# Designing a minibinder against a glycoside hydrolase family 65 C-terminal domain

The target is a Bacillota glycoside hydrolase family 65 C-terminal domain-containing protein, possibly just one domain of it: MYRVGLEDILGFRVEKDKLFINPCIPKDWEGYSIRYTYGNAIYNIEVKNPDKVNKGVRKIIADGVVVKEGHINLVGDGVEHFVAVEM

The starting binder has 90 residues: DEEKLIGSIELYFLKKDDDGIEKIKIARFSIGKIGDNYYVKFELFEFEDELKILEKAIIGLFVIILKEFVDNEEIEKFAEELKKFLKENQ

Predicted structure:
């Protein structure tokens, strides 16, 4: 039926093995964090809003590597991953 | 050996105070398996009225975890059981 606030507000969307993060939150929020199990792997996603904007992503760093493609490829490799998103 | 956690998703709100950023736990959805039977565990924590829009995000967490760990037939079965479960936990 209708997609709920996870996709429309937090901008957290999973399509098969691809993770998209496009937040649209109140500008006075510092951010949010999601700990998500994908297969045997764990993805720790932290979205921070230091410049107090309503939407947009300046930078995504996945396991120390800048993500250029606009999405993160999820891998069920049994490893704990860290994704930093700066609004 | 009978109970196995299949997956989970947790949502936190970040709140800034004088000393840094605090994580406030909002919700956790877990799916587990005992033998051939799946179970769902939902934990909702207290949060301020300003965070009310996160209620919509909480439902989405469950949908994401379901889609990853069960096929379409099992999703339909779980969806019906979840609706019943949510009605009874009003």
């Amino acid at each position: 039926m209708y997609r709920v606030g996870l996709e429309d507000i937090l901008g957290f969307r999973v399509e098969k093995d691809k993770l998209f993060i496009n937040p649209c939150i109140p500008k006075d929020w510092e951010g949010y964090s999601i700990r998500y199990t994908y297969g045997n792997a764990i993805y720790n996603i932290e979205v921070k809003n230091p410049d107090k904007v309503n939407k947009g992503v300046r930078k995504i760093i996945a396991d120390g590597v800048v993500v250029k493609e606009g999405h993160i490829n999820l891998v069920g490799d049994g490893v704990e991953h860290f994704v930093a998103v700066e609004m | 050996d009978e109970e196995k956690l299949i997956g989970s998703i947790e949502l936190y709100f970040l709140k800034k105070d004088d000393d840094g950023i605090e994580k406030i736990k909002i919700a956790r959805f877990s799916i587990g398996k005992i033998g051939d039977n799946y179970y769902v565990k939902f934990e909702l924590f207290e949060f301020e009225d300003e965070l009310k829009i996160l209620e919509k995000a909480i439902i989405g967490l469950f949908v994401i975890i379901l889609k990853e760990f069960v096929d379409n037939e099992e999703i339909e079965k779980f969806a019906e059981e979840l609706k019943k479960f949510l009605k009874e936990n009003q």

The binder's first strand pairs with the target strand running from Gly31 to Thr37, while its first helix lies against target residues including Leu6, Leu10, Phe12, Trp29 and Tyr36. All structures and binding effects here are computed, and none has been tested experimentally. Each mutant makes one change to the incumbent, the best binder so far, and is compared with it.

## 1. I64T

Does I64T make the binder bind better?

Prediction: Yes, binding goes up. Helix residue Ile64 touches target Leu6, Phe12, Val14 and Tyr36, while the smaller, more polar threonine keeps only Val14. These losses do not explain the gain. I64T joins the incumbent.

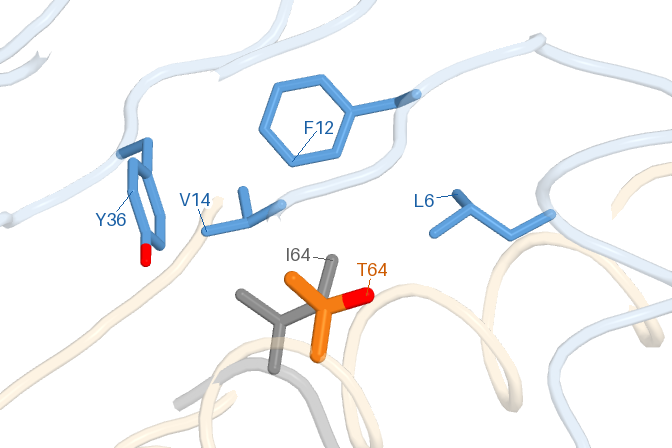
I64T near target Leu6, Phe12, Val14 and Tyr36, with the old side chain gray, the new one orange and the target blue. Dashes in these pictures mark polar contacts in a single prediction; a bond that most other predictions lack is treated as absent in the text.

## 2. L14R

Can L14R be regarded as beneficial for engaging the target?

Prediction: No, it is detrimental. On the pairing strand, arginine keeps leucine's contacts with target Glu30, Gly31, Tyr32 and Glu46, and adds a salt bridge to Glu46. It also meets target Lys48, whose like charge may outweigh that addition.

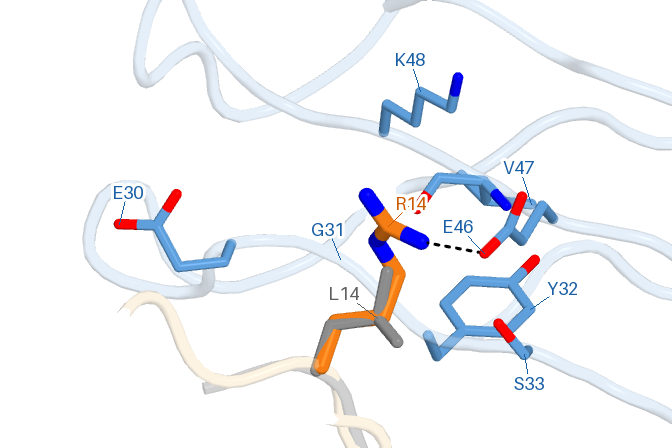
L14R with target Tyr32, Glu46 and Lys48.

## 3. I53L

If we make I53L, do we lose affinity?

Prediction: No, affinity is about the same. This helix position loses target Ile9 but still covers Trp29, apparently enough for a similar hydrophobic side chain. The incumbent keeps Ile53.

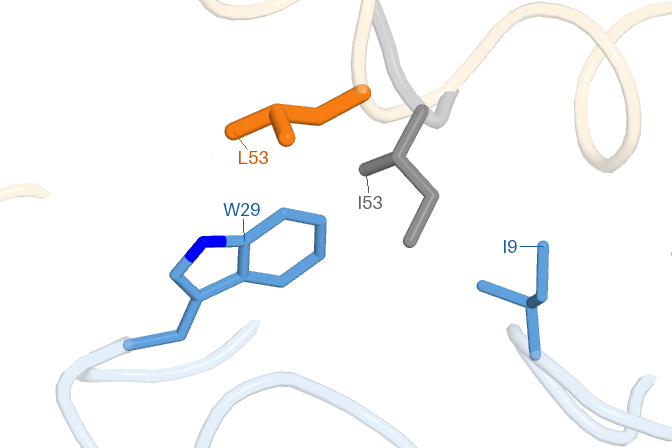
I53L with target Ile9 and Trp29.

## 4. F13Y

Could F13Y cost the binder some of its grip?

Prediction: Yes, the grip loosens greatly. Strand residue Phe13 rests against target Trp29, but the mutant has no reliable bound structure. The added hydroxyl may be hard to accommodate in this nonpolar spot.

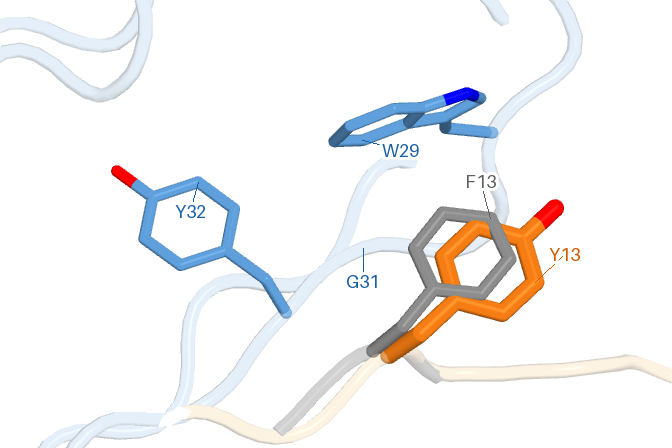
F13Y with target Trp29, Gly31 and Tyr32.

## 5. Y12T

Would Y12T make the binder better?

Prediction: Probably not; it looks far worse. Threonine preserves the backbone hydrogen bond to target Ser33 but loses tyrosine's packing against it. Binder Glu10 also slips off target Arg35, suggesting that the ring supports its strand neighbor.

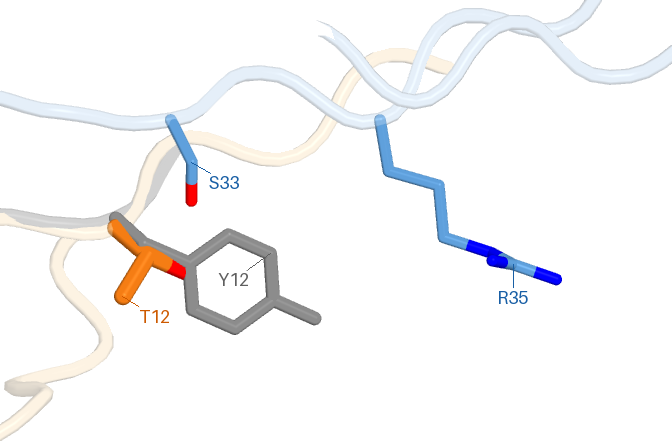
Y12T with target Ser33 and Arg35.

## 6. E68Q

Does E68Q make this a weaker binder?

Prediction: No, a stronger one. Helix residue Glu68 hydrogen-bonds to target Tyr36. Glutamine keeps that bond, touches target Tyr38 and bonds to the backbone of target Thr37 and Gly39. Its amide can donate hydrogen bonds, unlike charged glutamate, which plausibly explains the gain. E68Q is carried forward.

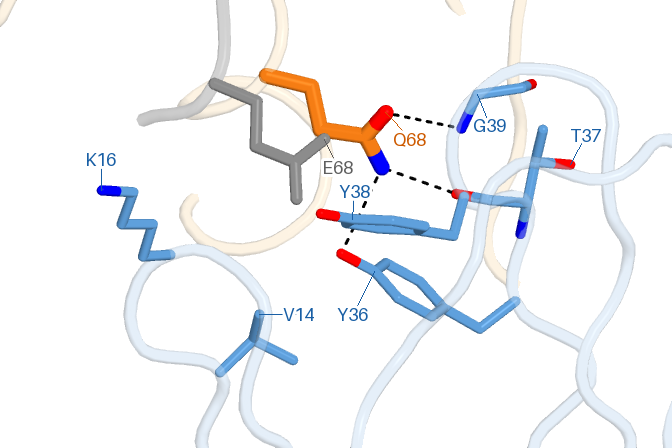
E68Q with target Tyr36, Thr37, Tyr38 and Gly39.

## 7. G60N

Does G60N improve binding to the target?

Prediction: Yes, binding goes up. Gly60, in the helix, has no lasting target contact. Asparagine hydrogen-bonds to target Asp8 and the backbone of target Phe12, apparently reaching polar groups that glycine cannot. Binder Lys56 also meets target Glu7. G60N joins the incumbent.

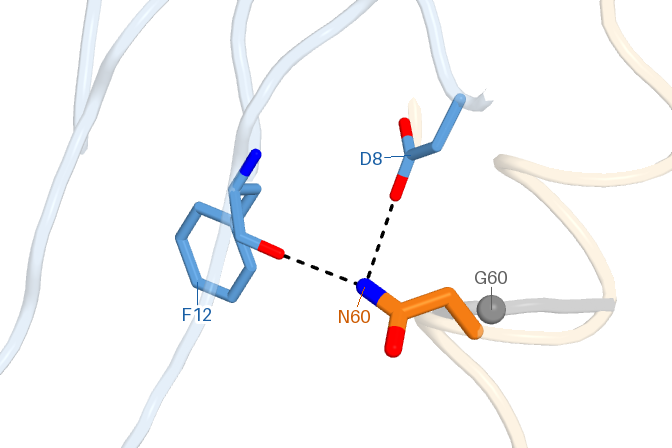
G60N with target Asp8 and Phe12.

## 8. A57N

Can A57N be considered helpful for engaging the target?

Prediction: No, it is highly detrimental. Helix residue Ala57 sits against target Asp8 and Leu10, and with asparagine the complex becomes uncertain. A larger, polar group probably fits this space poorly.

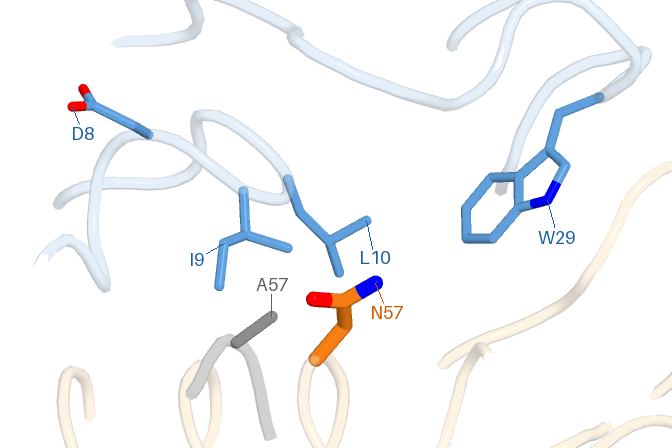
A57N with target Asp8, Ile9, Leu10 and Trp29.

## 9. F13I

If we make F13I, does affinity fall?

Prediction: No, affinity is roughly kept. Isoleucine takes over the contact with target Trp29. Alongside F13Y, this suggests that nonpolar character matters more here than an aromatic ring. Phe13 stays.

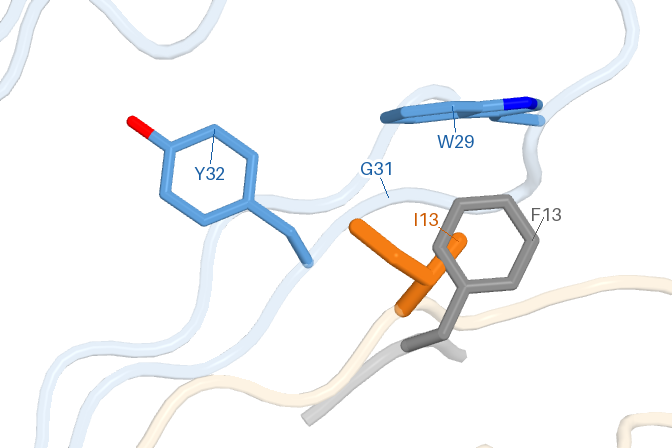
F13I with target Trp29, Gly31 and Tyr32.

## 10. Y12I

Could Y12I loosen the binder's grip?

Prediction: Yes, the grip loosens. Like threonine, isoleucine keeps the backbone bond to target Ser33 without packing against it, and binder Glu10 again leaves target Arg35. Both replacements favor strands, but neither seems to match the ring's reach.

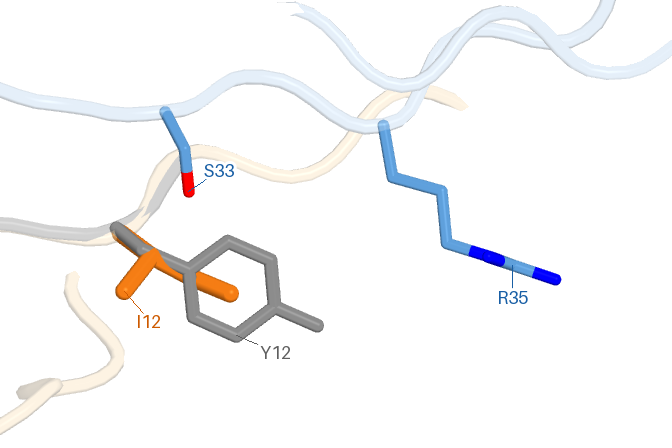
Y12I with target Ser33 and Arg35.

## 11. L54M

Would L54M improve the binder?

Prediction: Probably not; it looks worse. In the incumbent's helix, Leu54 spans target Ile9, Leu10 and Trp29. Methionine retains only Trp29, so its unbranched chain seems to fill this hydrophobic patch less well.

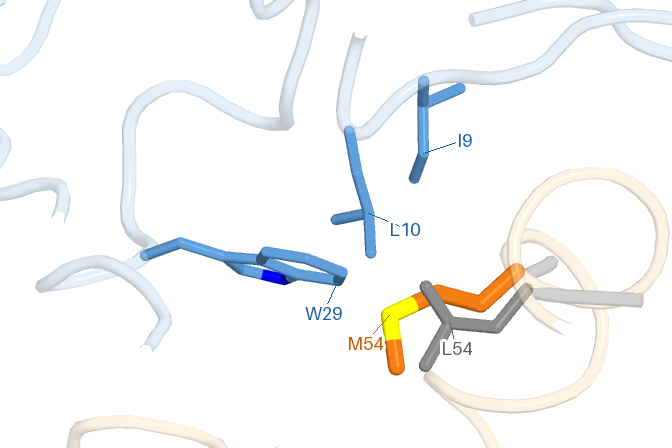
L54M with target Ile9, Leu10 and Trp29.

## 12. I9Y

Does I9Y weaken binding to the target?

Prediction: Yes, it is far weaker. Binder Ile9, on the strand, nestles among target Phe12, Ile34 and Tyr36. The mutant cannot be placed with confidence, perhaps because tyrosine is too long and polar for this pocket.

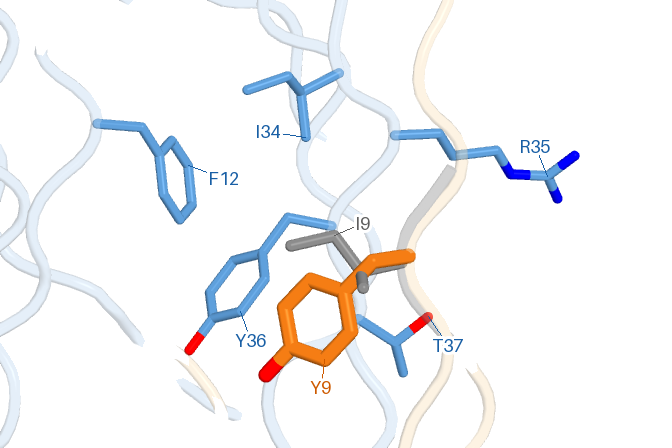
I9Y with target Phe12, Ile34 and Tyr36.

## 13. G7S

Does G7S help the binder bind?

Prediction: No, it binds far worse. Strand residue Gly7 only grazes target Thr37. Serine hydrogen-bonds to that residue's backbone, but binder Ser8 loses a hydrogen bond to Thr37, and binder Leu54 and Ala57 lose contacts too. A side chain here may shift the binder's seating.

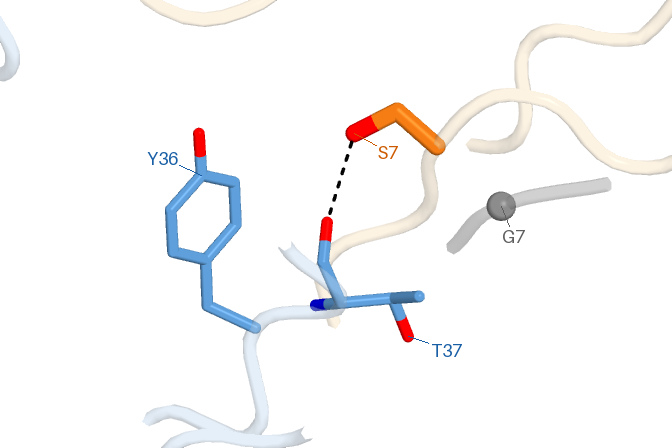
G7S with target Tyr36 and Thr37.

## 14. E10L

Can E10L be regarded as beneficial?

Prediction: No, it is detrimental. Strand residue Glu10 lies along target Arg35. Leucine keeps the backbone hydrogen bond but loses the packing, and probably also gives up a favorable pairing of charges.

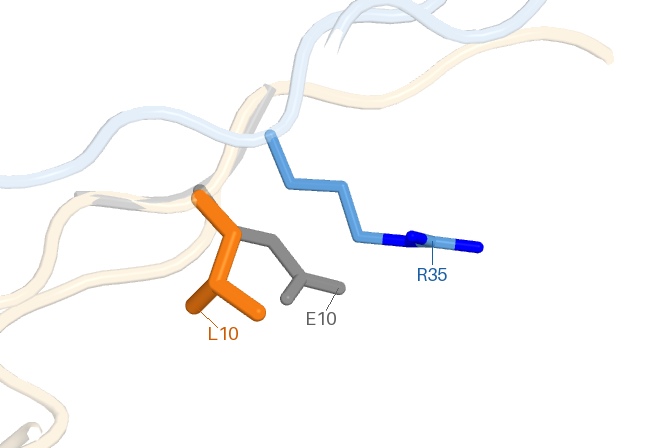
E10L with target Arg35.

## 15. G7T

If we make G7T, do we lose affinity?

Prediction: Yes, affinity falls. Like serine, threonine bonds to the backbone of target Thr37 while binder Ser8 loses a bond to that residue. The same trade may be at fault, though the contacts leave unclear why bulkier threonine costs less.

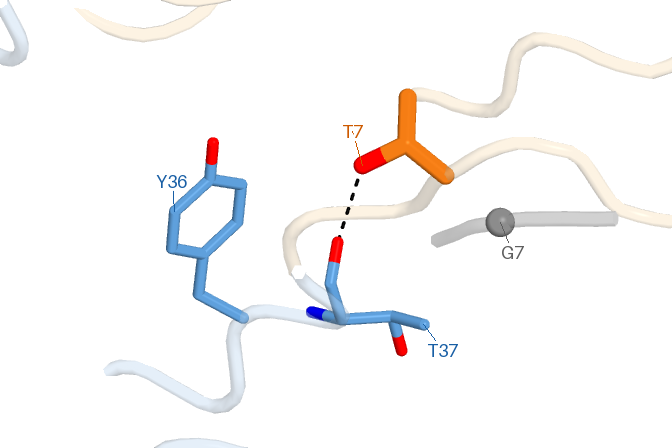
G7T with target Tyr36 and Thr37.

## 16. K15W

Could K15W cost the binder any grip?

Prediction: No, the grip stays much as before. Lysine and tryptophan both merely brush target Glu30 from this strand position, so the large ring finds little to engage. Lys15 stays.

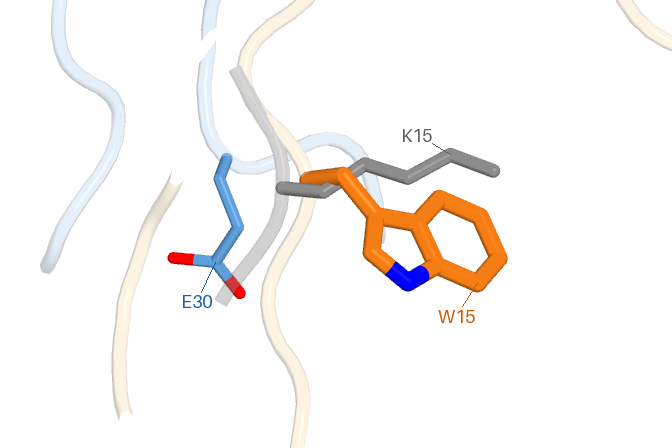
K15W with target Glu30.

## 17. L54F

Would L54F make a better binder?

Prediction: Probably not; it looks worse. Like methionine, phenylalanine holds target Trp29 but loses target Ile9 and Leu10. Binder Ile53 and Ala57 also lose contacts. Leucine's shape appears to matter beyond its hydrophobicity.

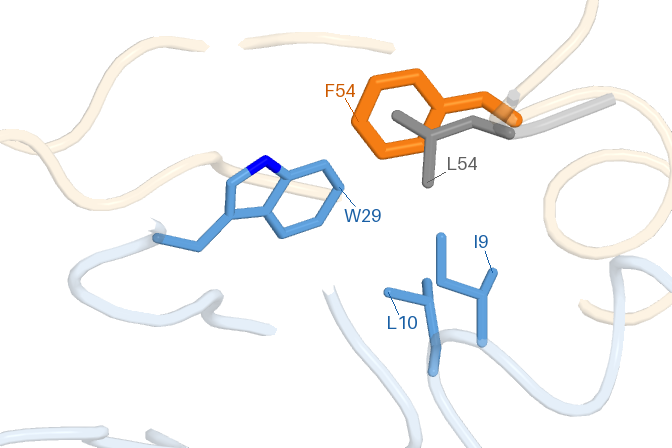
L54F with target Ile9, Leu10 and Trp29.

## 18. I65Y

Does I65Y make this a weaker binder?

Prediction: Yes, weaker. Helix residue Ile65 touches target Tyr36 and Thr37, whereas tyrosine keeps only Tyr36. Binder Thr64 loses its own contact with Tyr36, suggesting that the ring unsettles the helix's fit.

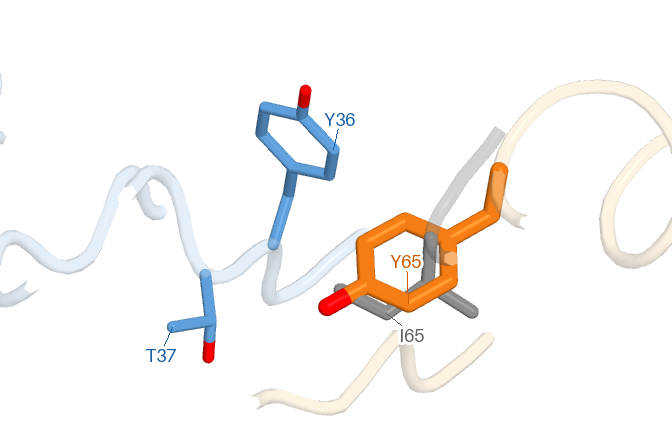
I65Y with target Tyr36 and Thr37.

## 19. K15F

Does K15F make the binder bind better?

Prediction: No, binding stays about the same. Like lysine and tryptophan, phenylalanine scarcely reaches target Glu30, so this position seems peripheral. The incumbent is unchanged.

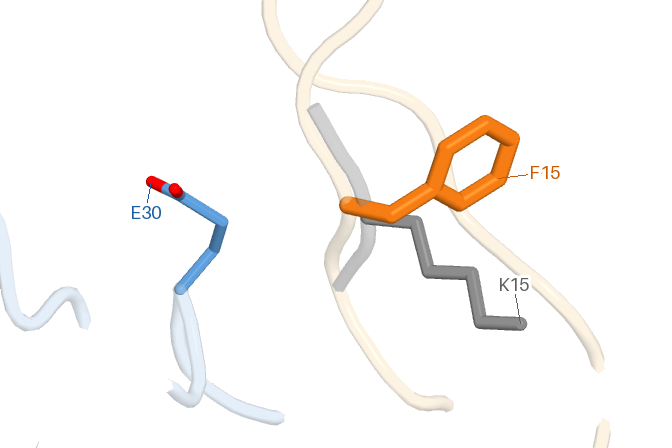
K15F with target Glu30.

## What this target wants

The best design combines I64T, E68Q and G60N, and is predicted to bind far better than the start: DEEKLIGSIELYFLKKDDDGIEKIKIARFSIGKIGDNYYVKFELFEFEDELKILEKAIINLFVTILKQFVDNEEIEKFAEELKKFLKENQ

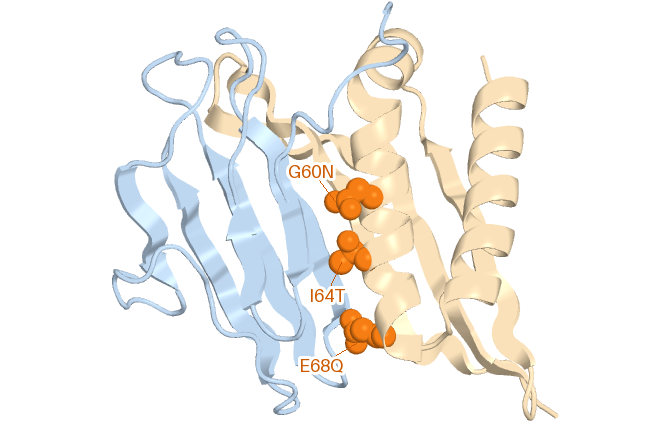
The final complex, with the target pale blue, the binder pale orange and the side chains that differ from the start as orange spheres.

The predictions favor a binder strand whose Ser8, Glu10, Tyr12 and Leu14 pair by backbone with target Thr37, Arg35, Ser33 and Gly31. They prefer glutamate at binder position 10, tyrosine at 12, leucine at 14 and glycine at 7.

For the target's hydrophobic surface, they favor well-fitted nonpolar side chains on the binder: Ile9, Leu54, Ile65, a small Ala57, phenylalanine or isoleucine at 13, and isoleucine or leucine at 53. The modeled gains come from neutral polar residues along the helix: Asn60 and Gln68, which reach target backbone, and Thr64, whose benefit is unexplained.

The predictions argue against tyrosine at binder positions 9, 13 and 65, asparagine at 57, methionine or phenylalanine at 54, and serine or threonine at 7. Aromatic rings at 15 bring no expected benefit, and a new salt bridge or hydrogen bond can still accompany weaker predicted binding, as L14R and G7S show.